Biochemist: The residue that stands out at this site is a helical leucine of the target, with binder side chains gathered around it. The target is a halobacterial output domain-containing protein from Halolamina, possibly just one domain of it, and the binder is a nanobody, numbered sequentially rather than by an antibody scheme.

Target: MDRDNQGVAERVVGAVATVSGVDPLVLPPLYDAIDPDALDALVEGMTDGEVVFTYAECEITVTAAGVIDVEGSGPATRSAETVPTSN

Starting nanobody: QVQLQESGGGLVQAGGSLRLSCAASGNISSIFLIGWYRQAPGKERELVASIFRNGVRVYADSVKGRFTISRDNAKNTVYLQMNSLKPEDTAVYYCAAGVNKDSWGRFLNPEGMDYWGQGTQVTVSS

Computed backbone of the complex, before any changes:
């Protein structure tokens, strides 16, 4: 039994919660925006490129290297102007 | 089980366009991810474009802005519209599908693609 499937998808939810300044539990389910297991599997097999999608009113970019950028218009937007989006 | 059948490959001049089709049959309700990979001689197979069940589309950097993936659910067919073709796009193009999760929501193949078509040759002449 694999309870610690810590793929890119779980990191996306965490990143959005942080940028938006909200509890992850109030965010919509990621699967409404993208299949999380498919996202993990695709990124694992990519050599270049990126996945771009909208989740929780943010634009999410996930690179082949697994770097997650979040661009939002939510409550945290003003603070993002001084913070690099690369992690 | 899923079967994938590609069509639409061929020879085209640089700057031209080509449209690939991938018809899916069998247990298609289990497809969560379907798309196109390509392999040029002497190179590793690489992602070109994929589409998630929910409609999110993904493109490799090298084709972004030139290629468009789309799906016709009534025909169970995925298309790759390839515009502004370059000689470096020359490759065998494969349709591939990710299906089936175990009871914990994982793909049975961690690389994501369980089923592959036979491939169709695309040759772009300079």
């Amino acid at each position: 039994m694999d309870r610690d499937n810590q793929g890119v998808a779980e990191r996306v939810v965490g990143a959005v919660a942080t940028v938006s300044g909200v509890d992850p539990l109030v965010l919509p389910p990621l699967y409404d925006a993208i299949d999380p297991d498919a996202l993990d599997a695709l990124v694992e097999g990519m050599t270049d490129g990126e996945v771009v999608f909208t989740y929780a009113e943010c634009e999410i970019t996930v690179t082949a290297a697994g770097v997650i950028d979040v661009e939002g218009s939510g409550p945290a937007t003003r603070s993002a102007e001084t913070v690099p989006t690369s992690n | 089980q899923v079967q994938l059948q590609e069509s639409g490959g061929g020879l085209v001049q640089a700057g031209g366009s080509l449209r690939l089709s991938c018809a899916a049959s069998g247990n298609i309700s289990s497809i969560f991810l379907i798309g196109w990979y390509r392999q040029a001689p002497g190179k590793e197979r690489e992602l070109v474009a994929s589409i998630f069940r929910n409609g999110v589309r993904v493109y490799a950097d090298s084709v972004k802005g030139r290629f468009t993936i789309s799906r016709d659910n009534a025909k169970n067919t995925v298309y790759l519209q390839m515009n502004s073709l370059k000689p470096e796009d020359t490759a065998v193009y494969y349709c591939a599908a990710g299906v089936n999760k175990d009871s914990w929501g994982r793909f049975l193949n961690p690389e994501g693609m369980d089923y592959w078509g036979q491939g169709t040759q695309v040759t772009v002449s300079s």

Structural biologist: That leucine is Leu42. Every structure and outcome here is a prediction, with no measured affinity behind it. Each variant is compared with the parent, the best design up to that point.

Biochemist: Does Phe32Asn, in the binder's CDR1, weaken the interaction?

Structural biologist: No, it is predicted to tighten, and this becomes the parent. The phenylalanine rests against the target's Asp35; asparagine keeps that contact and adds a hydrogen bond. An amide probably suits a carboxylate better than a greasy ring does. Yet the binder's Lys101 loses its salt bridges to Asp35 and Asp37, so the contacts only partly explain the gain.

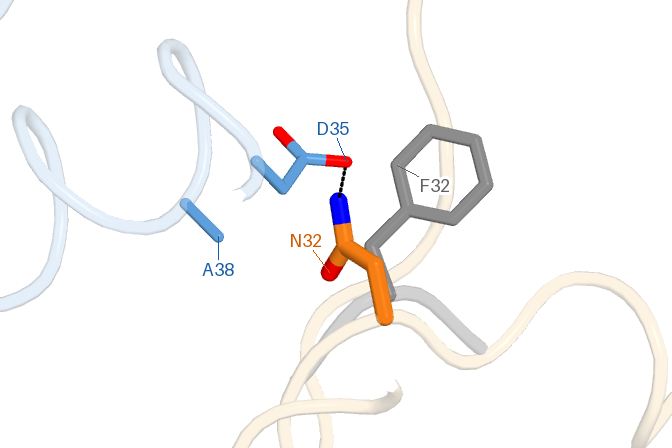
Phe32Asn beside the target's Asp35 and Ala38, with old side chains gray, new ones orange and target residues blue in the close-ups. Each close-up shows one of several predicted models, with close polar atoms joined by dashes; some don't hold up in repeat predictions, and the text doesn't count them.

Biochemist: Is the Val58Glu variant, in CDR2, worth pursuing?

Structural biologist: No, its predicted binding is worse. Valine sits against the target's Leu42, Met46 and Val51, and with glutamate the binder cannot be placed reliably. A charge is likely costly among those nonpolar side chains.

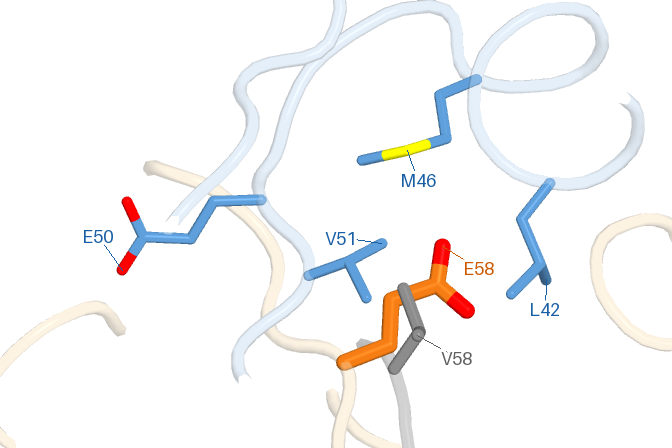
Val58Glu with the target's Leu42, Met46, Glu50 and Val51.

Biochemist: Judge Val56Gln, also in CDR2: does binding drop?

Structural biologist: Yes, it drops steeply in the prediction. Valine nestles against the target's Ile34, while the glutamine variant has no trustworthy pose. I infer that a longer, polar side chain fits this hydrophobic spot poorly.

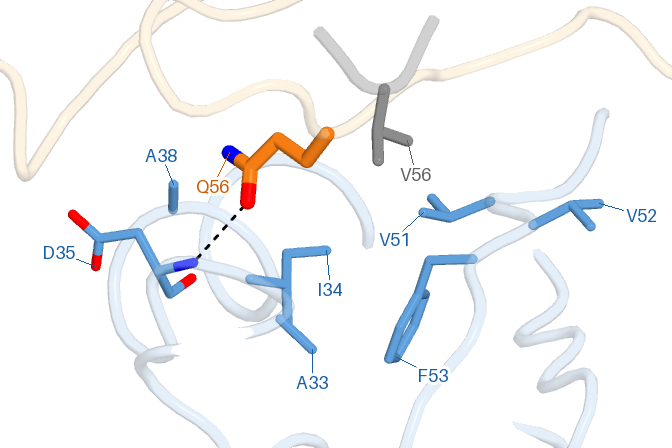
Val56Gln amid the target's Ala33, Ile34, Asp35, Ala38 and Val51 to Phe53.

Biochemist: Does Leu33Ala, in CDR1, weaken the interaction?

Structural biologist: No, the modelled interaction becomes much tighter, and this is the new parent. Leucine leans on the target's Ala38 and Leu42, whereas alanine makes no lasting contact, and the binder shifts. Its Asn32 loses the hydrogen bond to Asp35, and its framework Leu47 leaves Leu42 and Met46. In exchange, its Arg57 lies against the target's Val52, pairs with it backbone to backbone, and forms a salt bridge with the target's Glu59. Removing bulk may let CDR2 settle along the target's strand.

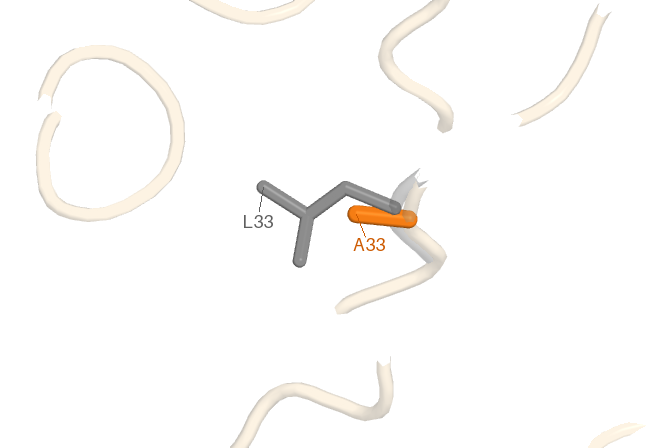
Leu33Ala, with the old binder laid onto the new pose and no target residue near enough to draw.

Biochemist: Is Leu108Tyr, in CDR3, worth pursuing?

Structural biologist: Not for binding, which is predicted to be about the same, so the parent stays. Leucine covers the target's Leu42 and Met46. Tyrosine keeps Met46, gives up Leu42, and hydrogen bonds to Thr47 and Asp48, including the latter's backbone. The polar gains may simply offset the lost packing.

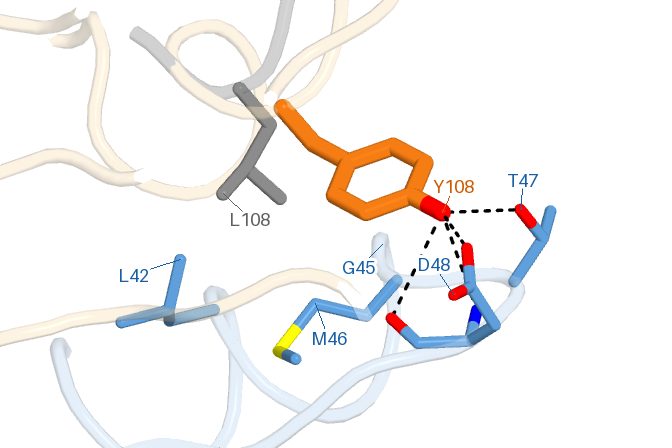
Leu108Tyr with the target's Leu42 and Gly45 to Asp48.

Biochemist: Judge Val56Arg: does binding drop?

Structural biologist: Yes, the computed drop is large. In place of valine's contact with the target's Ile34, there is again no dependable pose. Glutamine and arginine are both long and polar, which suggests that this position needs something compact and nonpolar.

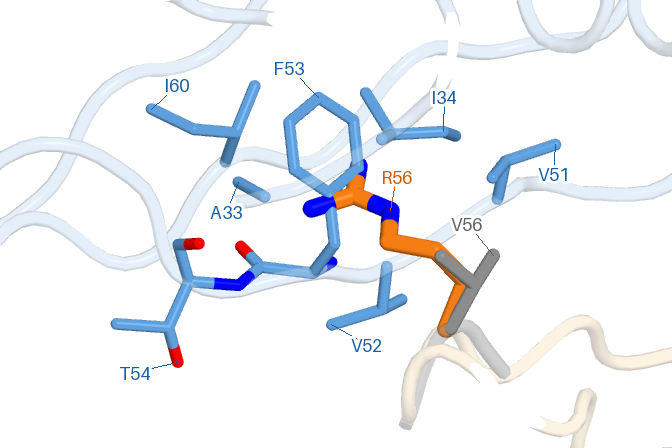
Val56Arg laid onto the earlier design's pose, near the target's Ala33, Ile34, Val51 to Thr54 and Ile60.

Biochemist: Does Asn54Tyr+Gly105Ala, spanning CDR2 and CDR3, weaken the interaction?

Structural biologist: No, it is predicted to strengthen, and both edits pass into the parent. Asparagine grazes the target's Ala33 and Ile34, and tyrosine grazes only Ala33. Glycine brushes the target's Leu42, and alanine brushes Ala41 as well. The binder's Leu108 also gains contact with the target's Gly45. The added methyl might steady CDR3 against the helix, but these light contacts explain little, and neither edit can be credited alone.

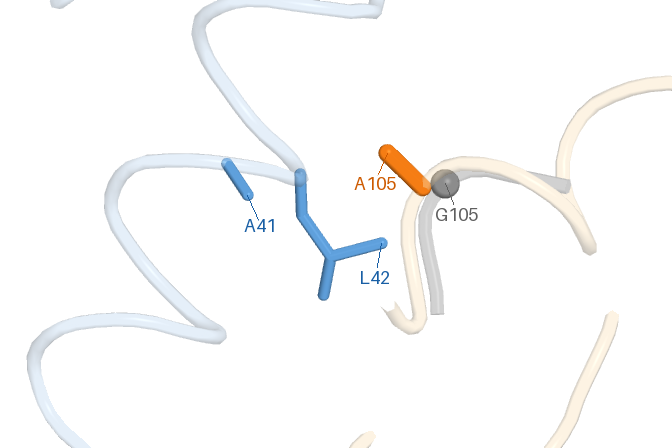
Gly105Ala beside the target's Ala41 and Leu42.

Biochemist: Is the Tyr54Thr+Leu108Trp variant worth pursuing?

Structural biologist: No, it is expected to bind worse. Threonine skims the target's Ala33, just as tyrosine does. Leucine spans the target's Leu42, Gly45 and Met46, but tryptophan holds only Met46, with none of the hydrogen bonds that Tyr108 makes. Uncompensated loss of packing is plausible, though the edit at 54 could also contribute.

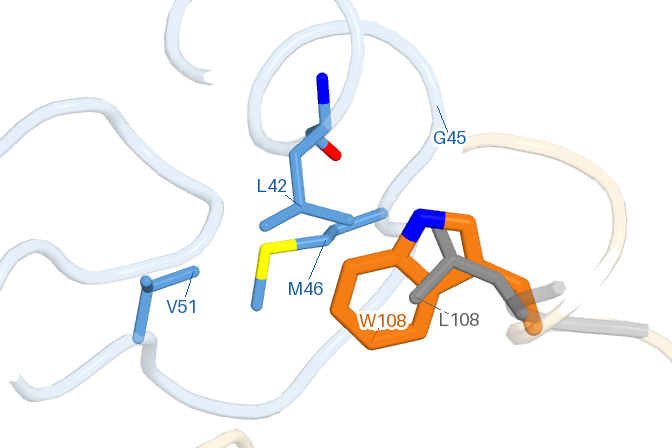
Leu108Trp with the target's Leu42, Gly45, Met46 and Val51.

Biochemist: Judge Gly55Ser+Tyr59Val, both in CDR2: does binding drop?

Structural biologist: No, it holds steady in the prediction, and neither edit is kept. Glycine and serine both scarcely reach the target's Val52. Valine at 59 loses tyrosine's packing on that residue but preserves the backbone hydrogen bond with the target's Glu50. Main-chain pairing may matter more here than the ring.

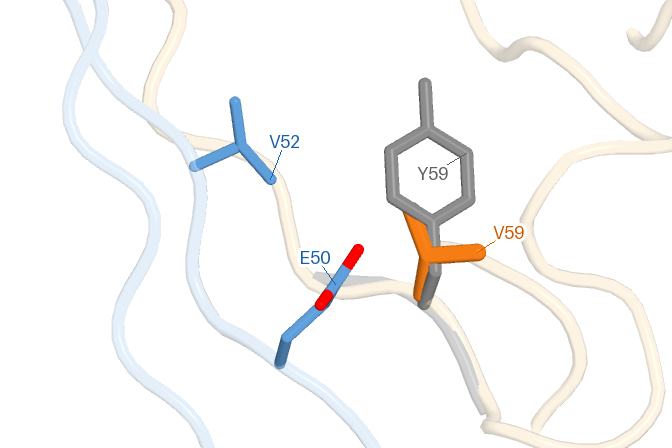
Tyr59Val beside the target's Glu50 and Val52.

Biochemist: Does Arg57Tyr+Tyr59His weaken the interaction?

Structural biologist: No, the modelled interaction is essentially unaffected, so the parent stands. Tyrosine at 57 retains the backbone bond and packing with the target's Val52, but not the salt bridge to its Glu59. Histidine keeps the backbone bond to the target's Glu50 and trades Val52 packing for contact and another hydrogen bond with Glu50. The binder's Asp61 stops resting on the target's Gly49. Either the salt bridge is dispensable or histidine makes up for it.

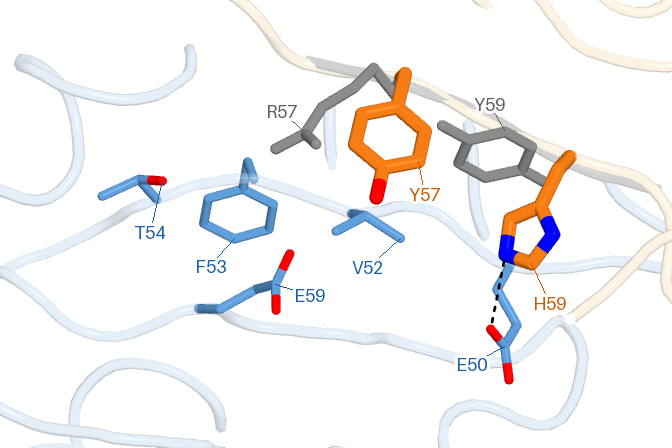
Arg57Tyr+Tyr59His along the target's Glu50, Val52, Phe53, Thr54 and Glu59.

Biochemist: Is Phe52Ala, in CDR2, worth pursuing?

Structural biologist: No, predicted binding is weaker. The binder's ring lies on the target's Leu42, and alanine has no stable contact with the target. A methyl group presumably cannot fill the space the ring occupies.

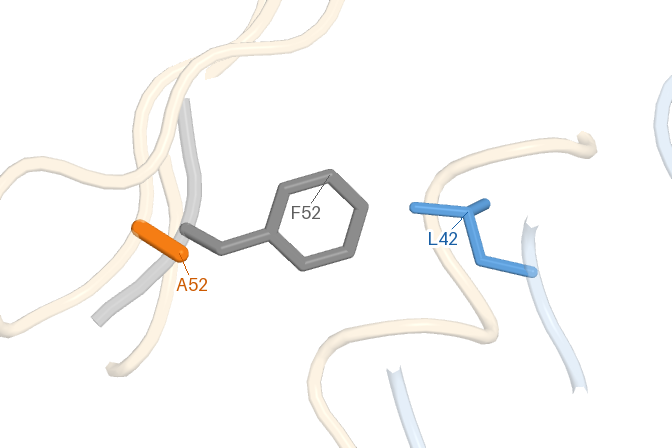
Phe52Ala beside the target's Leu42.

Biochemist: Judge Ile28Thr, in CDR1: does binding drop?

Structural biologist: No, computed binding stays level, and the edit is left behind. Neither side chain touches the target consistently, so the added polarity probably has nothing to act on.

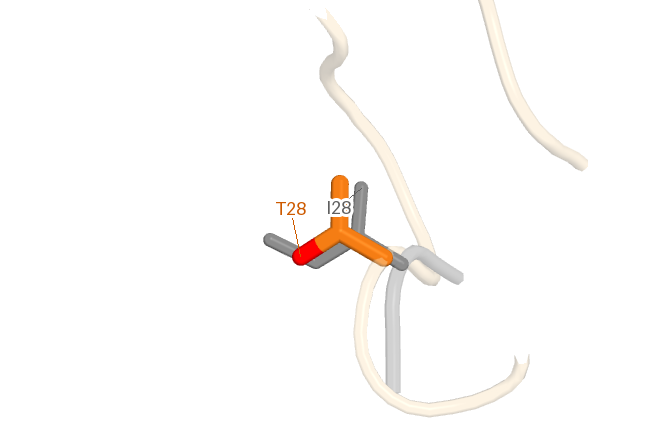
Ile28Thr, with no target residue near enough to draw.

Biochemist: Does Phe52Tyr+Val99Gln weaken the interaction?

Structural biologist: No, it is predicted to be much the same, and the parent is unchanged. Tyrosine meets the target's Leu42 more lightly than phenylalanine does, while position 99, in CDR3, makes no regular contact before or after. Set beside the alanine result, this suggests that aromatic bulk at the binder's position 52 matters more than its exact fit.

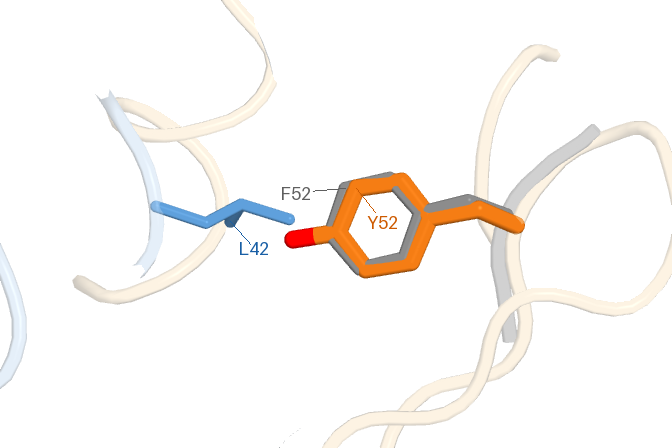
Phe52Tyr beside the target's Leu42.

Biochemist: Is the Val58Ala variant worth pursuing?

Structural biologist: No, it binds worse in the model. In the present pose, valine only brushes the target's Met46, Glu50 and Val51, and alanine loses the touch on Met46. That is little to explain the outcome. Valine may fill space usefully, or its branched side chain may favor the extended backbone needed for strand pairing.

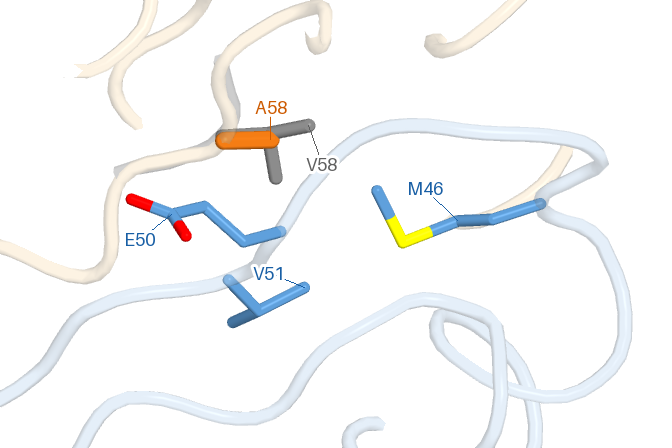
Val58Ala with the target's Met46, Glu50 and Val51.

Biochemist: Judge Tyr59His alone: does binding drop?

Structural biologist: No, it is expected to hold steady, and the edit is not carried forward. The backbone bond to the target's Glu50 persists, and packing on Val52 again gives way to contact and an extra hydrogen bond with Glu50. Since histidine brings no gain alone, it probably isn't masking a loss in Arg57Tyr+Tyr59His, so the arginine's salt bridge seems to add little.

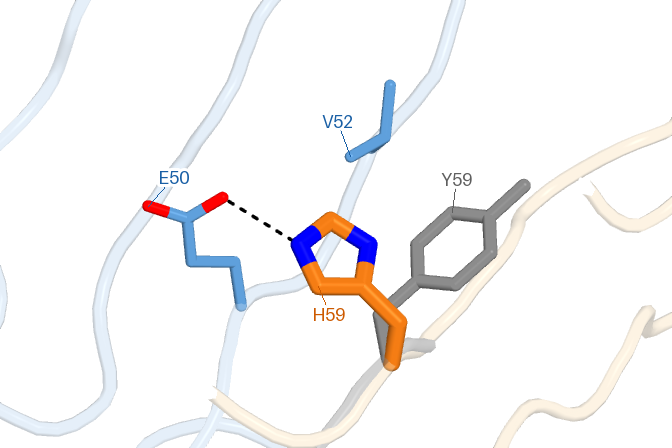
Tyr59His beside the target's Glu50 and Val52.

Biochemist: Does Val58Phe+Tyr59Trp weaken the interaction?

Structural biologist: Yes, it is predicted to weaken. Phenylalanine presses on the target's Met46, Gly49 and Glu50, where valine makes only glancing contacts. Tryptophan keeps tyrosine's backbone bond with Glu50 and packing on the target's Val52. However, the binder's Arg57 loses its packing on Val52, and its Asp61 its packing on Gly49. The larger side chains may crowd their neighbors off the strand, although the two edits cannot be separated.

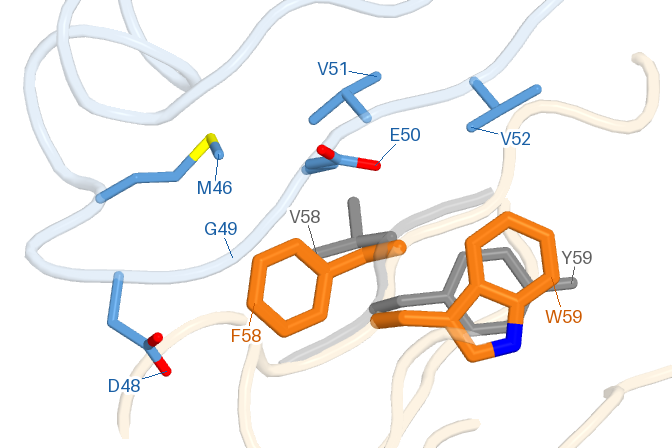
Val58Phe+Tyr59Trp with the target's Met46 and Asp48 to Val52.

Biochemist: Which design comes out best overall?

Structural biologist: The one carrying Phe32Asn+Leu33Ala+Asn54Tyr+Gly105Ala. Its predicted binding is far better than the starting nanobody's, and its modelled interface is confident.

Final nanobody: QVQLQESGGGLVQAGGSLRLSCAASGNISSINAIGWYRQAPGKERELVASIFRYGVRVYADSVKGRFTISRDNAKNTVYLQMNSLKPEDTAVYYCAAGVNKDSWARFLNPEGMDYWGQGTQVTVSS

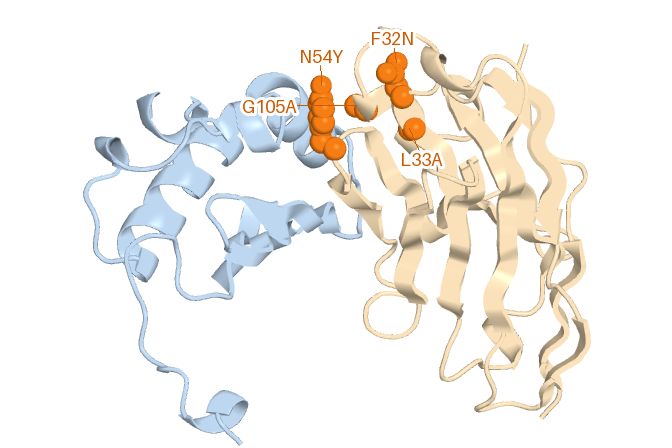
The whole final complex, with the target pale blue, the binder pale orange and the side chains that differ from the start as orange spheres.

Biochemist: So what does this target want from a binder?

Structural biologist: The predictions favor hydrophobic cover for its helical face and backbone pairing with its strand. The binder's Phe52, Trp104 and Leu108 converge on the target's Leu42, with Trp104, never edited here, also reaching Ile34 and Ala38. They favor an aromatic at binder position 52, and leucine at 108, where tyrosine is tolerated. Valine is preferred at 56, against Ile34, and at 58.

The binder's positions 57 and 59 pair with the target's Val52 and Glu50 through the main chain and accept several side chains. Its framework Asp61 and Lys64 extend the interface over Asp48 to Glu50. A small residue at binder position 33 gives the largest predicted gain, apparently by allowing this pose. Asn32 is favored in the earlier pose, and Tyr54 and Ala105 as a pair.

The predictions argue against long polar side chains at binder position 56, glutamate or alanine at 58, and alanine at 52, and they counsel caution with large rings at 58 and 59 together. An extra hydrogen bond or salt bridge does not by itself promise better predicted binding.